# Side-chain substitutions in a minibinder against a bacterial GIY-YIG protein

The target is a GIY-YIG domain-containing protein from bacteria.

Target sequence: MGAYVYILRCADGSLYVGSTRDLGPRIEQHQSGRGAAYTAKRLPVELAFSQEFECISDAWAMERKLHGWSRAKRQAVIDGRFDLLPGLSTRRSAKRSTPE

Starting minibinder: MNALTFYLLVYADDFLDDVESELERKREAGRATRRDRRRLRRVAVAFRSYFDFAFRTRSRRLVRRLLAHLKYLARAFGTPPGLARAVEEVRAQ

Predicted structure:
């Protein structure tokens, strides 16, 4: 029925993006080291952001999008600061001091 | 934030970054105008800064105006399928 995209904050400060139908159990899996190799090596982890969707396909699409984003963009999502995204592009050459 | 707004913001961000990259390539080739870049920046700021607010306050006129700006850029640069779907779902609300 429902689905979630989520971001975990890992012990080393990195941000892990995932999706699931069952948020609670999935977070417990990560916290017990049974979620993913990435998070198992970086325990403890905590839930930093989640967004519910009506279907799993939307959550999957969103997960793929966020996987392509930098840590700074993922942090902006956690903070609700979408206004910061223009300066947080993943393209290094596009970040000039005064494009306008 | 509700799911549709979040979905649209993420897809629009990727699209606007792609448009910015295309305009940069055109500038290097001498074919991009200052007006095109200024329009992109204005749309990007407006969309990222207050679309969620306009949507949550049910300002249909503002929401429609913001979506029209995205459609203009989409005609000029091509519409990604995910963005097209997100726009239609928001309009159905």

All structures and effects on binding described here are a computer model's predictions, not measurements.

## Candidate 1: Y11F

Y11F removes the hydroxyl from Tyr11 in the binder's first helix, a residue that rests against the target's Met62 and Lys65. The substitution is predicted to weaken binding greatly, and the starting design remains the current lead. The candidate cannot be placed reliably on the target, so there are no new contacts to interpret. The hydroxyl appears to matter, although the starting contacts do not reveal why.

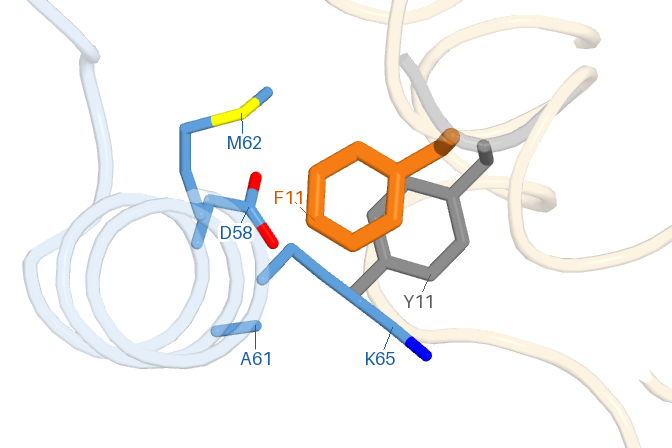
Y11F, with the old side chain in gray, the new one in orange, and target residues Asp58, Ala61, Met62 and Lys65 in blue. The close-ups each come from a single predicted structure, whose polar contacts are dashed; the discussion ignores those that don't recur across predictions.

## Candidate 2: D13Y

Binder Asp13, in helix 1, lies against the target's Trp69 and Leu85 and forms a salt bridge with its Lys73. D13Y exchanges this small acid for an aromatic residue. Predicted binding is much stronger, and the candidate becomes the current lead.

Tyr13 gives up the salt bridge but nestles among target Trp69, Lys73, Leu85 and Pro86, hydrogen bonding to the backbone of Leu85 and Ser89. Farther along the helix, binder Asp17 and Glu20 gain hydrogen bonds to target Thr90 and Ser89, respectively, while binder Val10 loses touch with target Lys65. A broad ring probably covers this largely nonpolar patch better than a carboxylate, which is costly to remove from water.

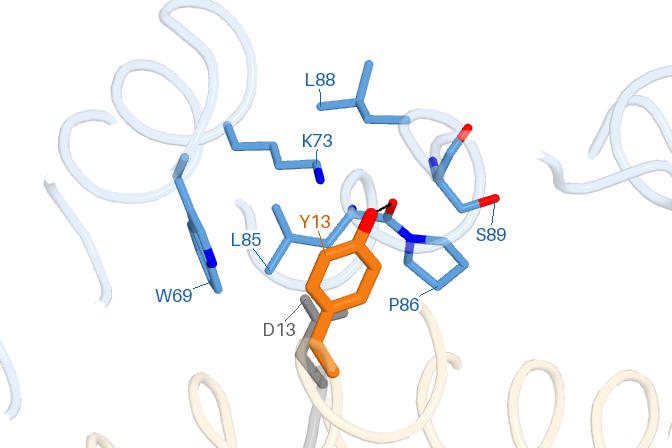
D13Y among target residues Trp69, Lys73, Leu85, Pro86, Leu88 and Ser89.

## Candidate 3: F55R

F55R replaces a phenylalanine in binder helix 2 that touches target Asp83. The change is predicted to boost binding and is carried forward.

Arg55 still touches Asp83, without a salt bridge. Elsewhere, target Arg91 pairs with binder Glu24 but also comes near the like charge of binder Arg27, and binder Tyr13 loses contact with target Pro86. A positive side chain plausibly suits an acidic neighbor better than a phenyl ring does, though these mixed changes leave the cause uncertain.

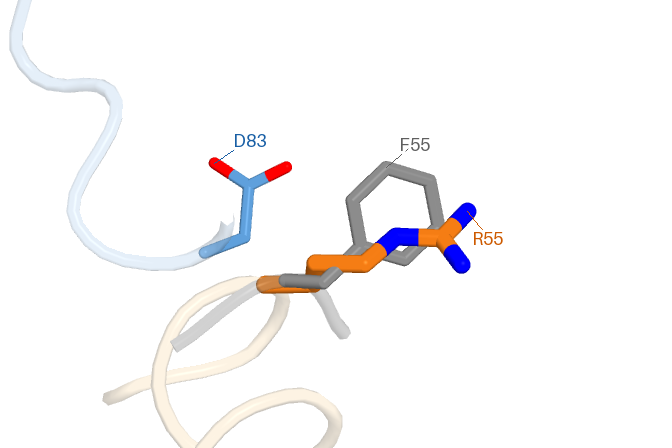
F55R beside target Asp83.

## Candidate 4: V87I

Val87, in binder helix 4, has no lasting contact with the target, and V87I enlarges it by one carbon. Predicted binding is essentially unchanged, so the current lead stands. Ile87 also stays clear of the target, which probably leaves the extra bulk nothing to contribute.

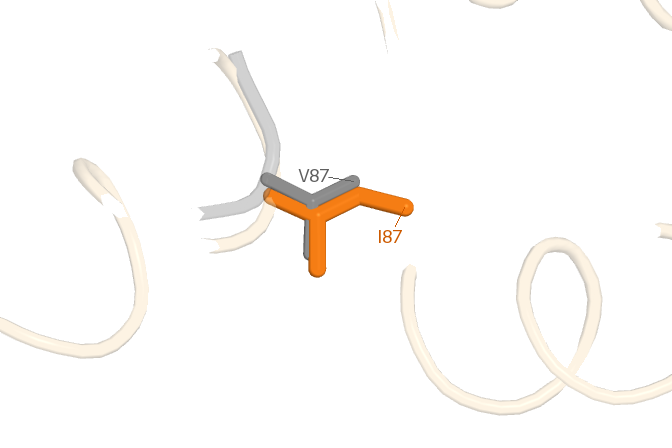
V87I, with no target residue near enough to be drawn.

## Candidate 5: Y7R/R39L/F51S

Y7R/R39L/F51S alters binder Tyr7 in helix 1, which touches target Met62, and two binder residues in helix 2: Arg39, off the interface, and Phe51, against target Asp83. Together the substitutions are predicted to strengthen binding, and all three enter the current lead.

Arg7 lies along target Phe53 as well as Met62, while Leu39 remains away from the target. Ser51 keeps the contact with Asp83 and adds a hydrogen bond to its backbone, and binder Tyr13 regains target Pro86. Either the reach of arginine or the polar fit of serine could help, but no single substitution can be credited.

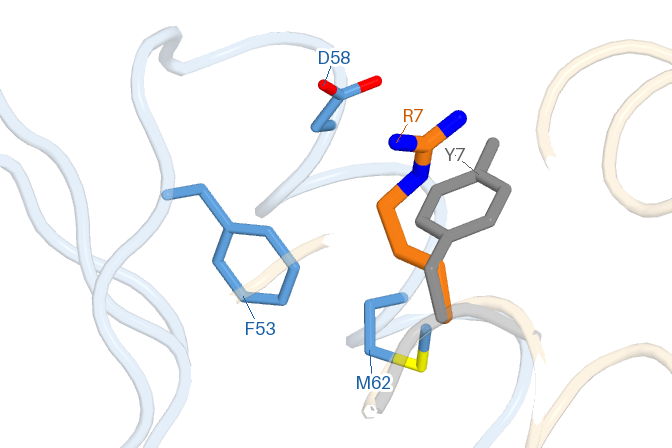
Y7R with target residues Phe53, Asp58 and Met62.

## Candidate 6: V10I

V10I lengthens binder Val10, which projects from helix 1 toward target Met62, Leu66 and Trp69. The substitution has little effect on predicted binding and is not kept. Ile10 meets the same partners, suggesting that this hydrophobic site has room for another carbon but is adequately filled by valine.

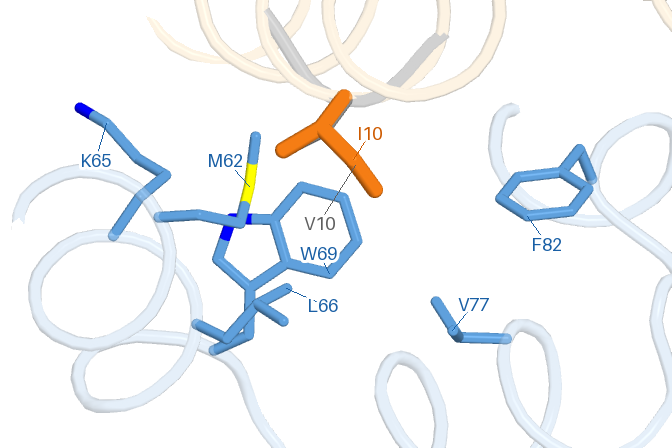
V10I amid target residues Met62, Lys65, Leu66, Trp69, Val77 and Phe82.

## Candidate 7: E28R

Glu28, in binder helix 1, only grazes target Arg91, and E28R reverses its charge. Predicted binding stays about level, and the current lead keeps glutamate. Arg28 finds no stable partner on the target. The original contact is probably too marginal for its charge to count.

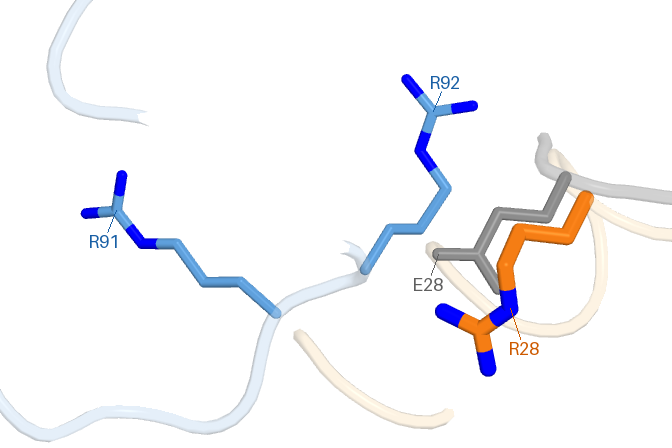
E28R near target Arg91 and Arg92.

## Candidate 8: F6S

F6S puts a small polar residue in place of binder Phe6, whose ring extends from helix 1 among target Phe49, Gln51, Phe53, Met62, Val77 and Phe82. Predicted binding is far weaker, and the substitution is dropped.

Ser6 hydrogen bonds to Gln51 and touches Phe82 but loses the rest of the pocket. Other contacts go too: binder Met1 and Asp17 lose hydrogen bonds to target Gln51 and Thr90, respectively, and binder Val10 parts from target Leu66. The ring likely anchors the helix by burying nonpolar surface, a role that a new hydrogen bond cannot fill.

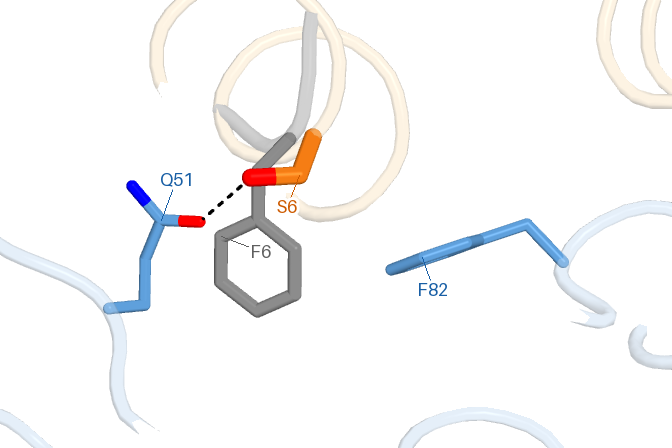
F6S with target Gln51 and Phe82, the earlier binder superimposed on the new pose.

## Candidate 9: Y13F

Binder Tyr13 contacts target Trp69, Lys73, Leu85 and Pro86 and hydrogen bonds to the backbone of Leu85 and Ser89. Y13F removes its hydroxyl. Binding is predicted to be much the same, and tyrosine stays.

Phe13 loses the hydrogen bonds but keeps the ring's neighbors and touches Ser89, while binder Asp17 settles against target Thr90. This suggests that the benefit of D13Y comes mainly from the ring. The contrast with Y11F shows how differently two tyrosines on one helix can respond to the same change.

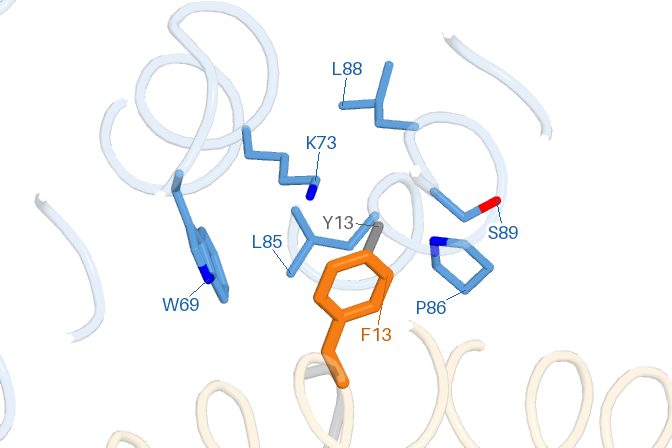
Y13F among target residues Trp69, Lys73, Leu85, Pro86, Leu88 and Ser89.

## Candidate 10: N2S

N2S shortens Asn2, which sits in the binder's opening loop and brushes target Gln51. Predicted binding hardly moves, leaving the current lead in place. Ser2 meets Gln51 just as lightly, so neither polar side chain seems to contribute much.

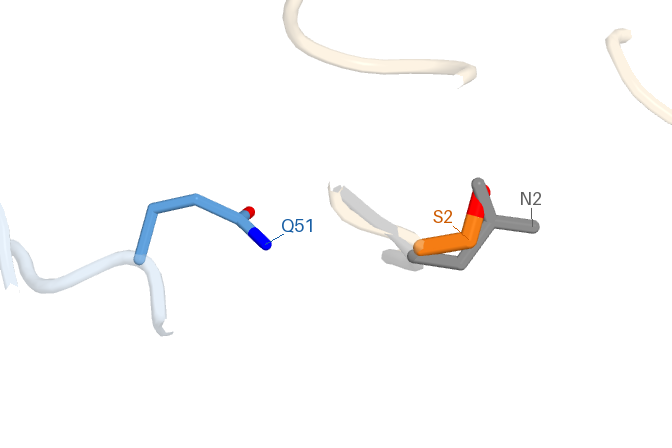
N2S beside target Gln51.

## Candidate 11: D14Y

Asp14, in binder helix 1, lies against target Lys65, forms a salt bridge with it and hydrogen bonds to target Trp69. D14Y replaces the acid with tyrosine. No appreciable change in binding is predicted, and aspartate is retained.

Tyr14 touches both residues and hydrogen bonds to Trp69 and the Lys65 backbone. Binder Arg7 gains a salt bridge to target Asp58, and binder Val10 trades target Leu66 for Lys65. Meanwhile, binder Phe6 and Tyr13 lose target Val77 and Pro86, respectively. The gains and losses may simply cancel.

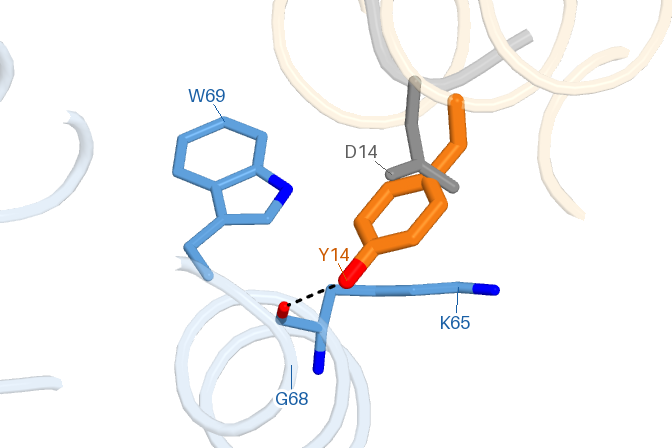
D14Y with target residues Lys65, Gly68 and Trp69.

## Candidate 12: F47Y

F47Y adds a hydroxyl to Phe47 in binder helix 2, where the ring leans on target Pro86 and Arg92. The candidate roughly matches the current lead in predicted binding and does not replace it. Tyr47 keeps both neighbors but forms no hydrogen bond to the target, so the hydroxyl appears merely tolerated.

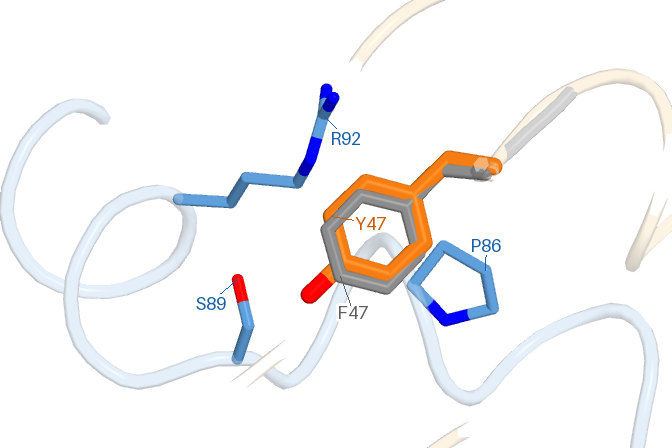
F47Y with target residues Pro86, Ser89 and Arg92.

## Candidate 13: A3G

Binder Ala3, early in helix 1, touches target Phe53, and A3G removes its methyl group. Predicted binding holds steady, and alanine remains. Gly3 only skims target Gln51, Glu52 and Phe53, while binder Arg7 gains a salt bridge to target Asp58. Either the methyl contact is minor or the new charge pair offsets its loss.

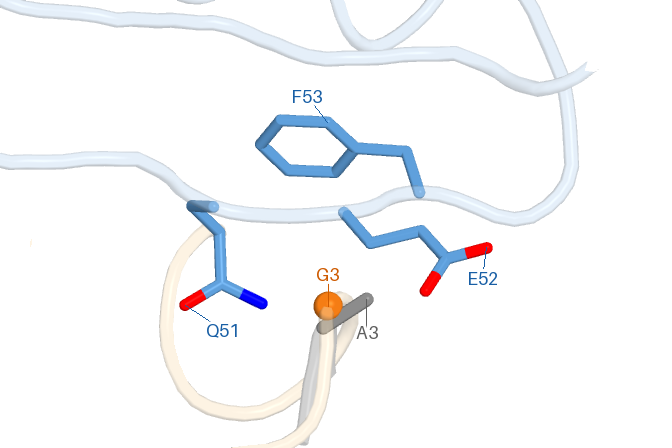
A3G beside target residues Gln51, Glu52 and Phe53.

## Candidate 14: E28K

E28K places lysine at binder Glu28, the helix 1 residue in glancing contact with target Arg91. The substitution is predicted to leave binding about where it is and is not adopted. Like arginine before it, Lys28 makes no persistent contact, which supports the view that this position is peripheral.

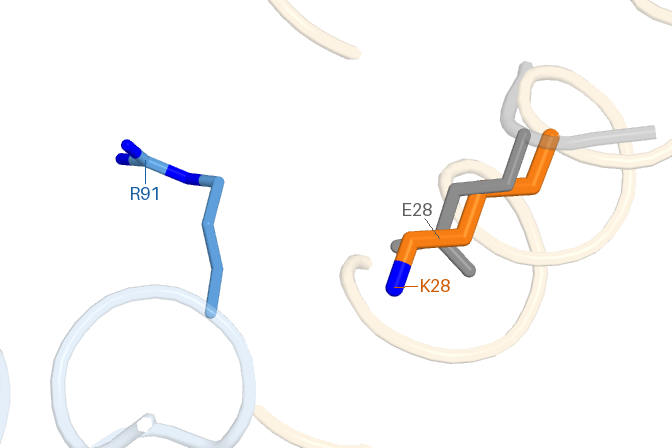
E28K near target Arg91.

## Candidate 15: F6Q/Y13F/F47D

F6Q/Y13F/F47D changes three aromatic binder residues. Phe6 fills the target pocket that includes Phe53, Met62 and Val77, Tyr13 covers the patch around target Trp69 and Leu85, and Phe47 meets target Pro86 and Arg92. The combination is predicted to diminish binding and is set aside.

The binder shifts on the target. Gln6 touches target Phe49, Gln51 and Phe82 and hydrogen bonds to Gln51 and the Ser50 backbone, but loses Phe53, Met62 and Val77. Phe13 lacks the tyrosine's hydrogen bonds and its Pro86 contact, and Asp47 keeps only Pro86. Binder Met1, Ala3 and Arg7 also lose contacts, although Arg7 and Tyr11 find new ones.

Since Y13F alone changes little and F6S is so costly, losing the Phe6 ring is a plausible cause. A contribution from Asp47, or from the combination, cannot be excluded.

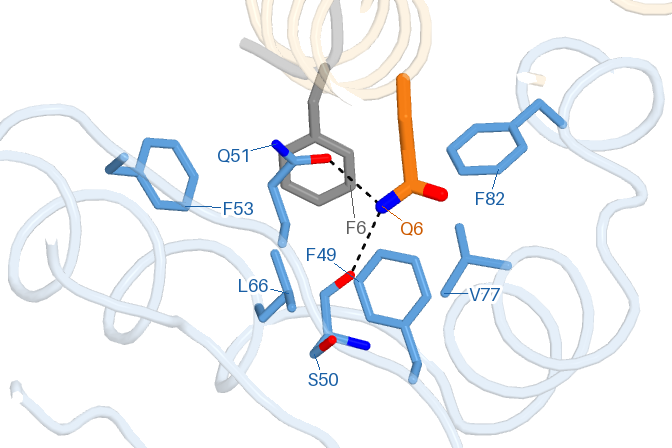
F6Q among target residues Phe49, Ser50, Gln51, Phe53, Leu66, Val77 and Phe82.

## Candidate 16: R85E

Arg85, in binder helix 4, forms a salt bridge with target Asp58, and R85E reverses its charge. Predicted binding is nearly unaffected, and the current lead keeps arginine. Glu85 now places a negative charge near Asp58 at no evident cost, perhaps because water screens both the attraction and the repulsion.

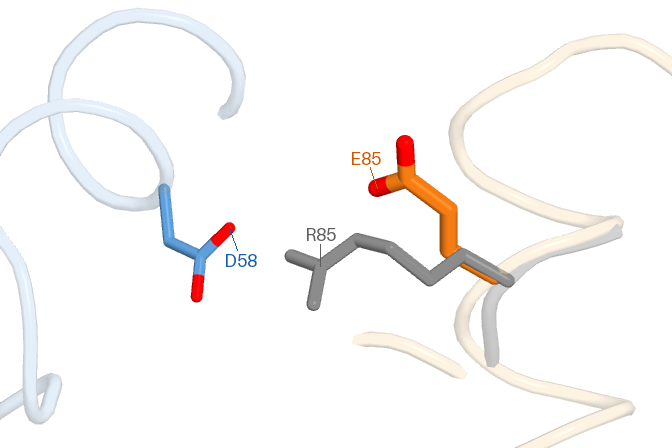
R85E beside target Asp58.

## Candidate 17: F47K

F47K swaps the ring of binder Phe47, which lies against target Pro86 and Arg92, for a flexible cationic chain. Binding is predicted to be comparable, and phenylalanine stays.

Lys47 loses Arg92 but touches Pro86 and hydrogen bonds to its backbone. Target Ser89 now hydrogen bonds to binder Asp17 instead of Tyr13, and Asp17 gives up its packing against Ser89 and its bond to the target's Thr90 backbone. Lysine's hydrocarbon stem and new hydrogen bond may together stand in for the ring.

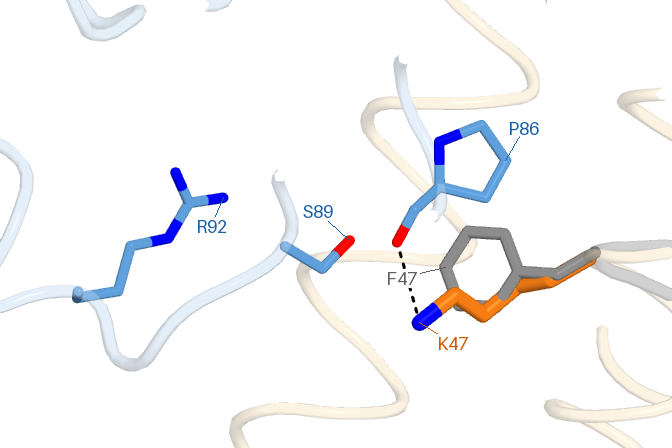
F47K with target residues Pro86, Ser89 and Arg92.

## Candidate 18: A3K/D17S/S51N

A3K/D17S/S51N spans binder helices 1 and 2. Ala3 touches target Phe53, while Asp17 forms a salt bridge with target Lys73, contacts Ser89 and hydrogen bonds to the Thr90 backbone. Binder Ser51 bonds to the backbone of target Asp83. Predicted binding is weaker, and the current lead is unchanged.

Lys3 meets target Glu54 instead of Phe53, and Ser17 has no stable hold on the target. Asn51 preserves the backbone bond and also reaches target Pro86. Binder Tyr50 loses target Leu85, while target Asp58 gains a salt bridge with binder Arg7 but also a like-charged neighbor in binder Glu89. Loss of the Asp17 network is a reasonable explanation, though none of these substitutions is tested alone.

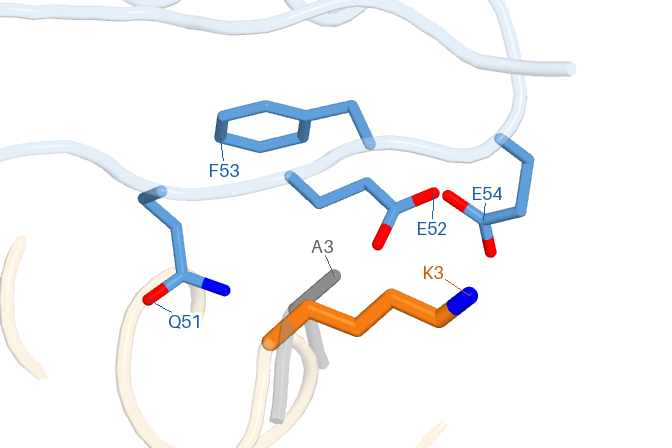
A3K with target residues Gln51, Glu52, Phe53 and Glu54.

## The resulting design: Y7R/D13Y/R39L/F51S/F55R

Candidate 5 is the best design overall, with predicted binding far stronger than that of the starting minibinder.

Final sequence: MNALTFRLLVYAYDFLDDVESELERKREAGRATRRDRRLLRRVAVAFRSYSDFARRTRSRRLVRRLLAHLKYLARAFGTPPGLARAVEEVRAQ

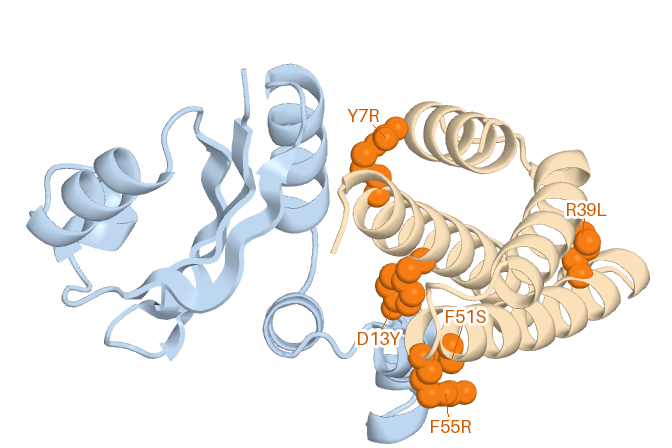
The final complex, with the target in pale blue, the binder in pale orange and the side chains that differ from the start as orange spheres.

## What this target wants from a binder

The predictions favor a first helix that sets aromatic rings into two nonpolar sites. Binder Phe6 occupies the pocket lined by target Phe49, Phe53, Met62, Val77 and Phe82, while tyrosine or phenylalanine at binder position 13 covers target Trp69, Leu85 and Pro86. Between them, binder position 10 accepts valine or isoleucine, and position 11 favors tyrosine with its hydroxyl intact.

Polar residues border this core. The favored design keeps binder Asp17 beside target Lys73 and Thr90, and faces target Asp83 with Ser51 and Arg55 instead of phenylalanines. Of these binder residues, only Arg55 is supported by a single substitution, and the case for binder Arg7 likewise rests on a combination. Binder position 14 accepts aspartate or tyrosine, and position 47 accepts phenylalanine, tyrosine or lysine. The changes tried at binder positions 2, 28, 85 and 87 make little difference.

The predictions argue most strongly against placing a small polar residue at binder position 6 or removing the hydroxyl of Tyr11. More tentatively, they also disfavor glutamine at position 6 and giving up the acid at position 17.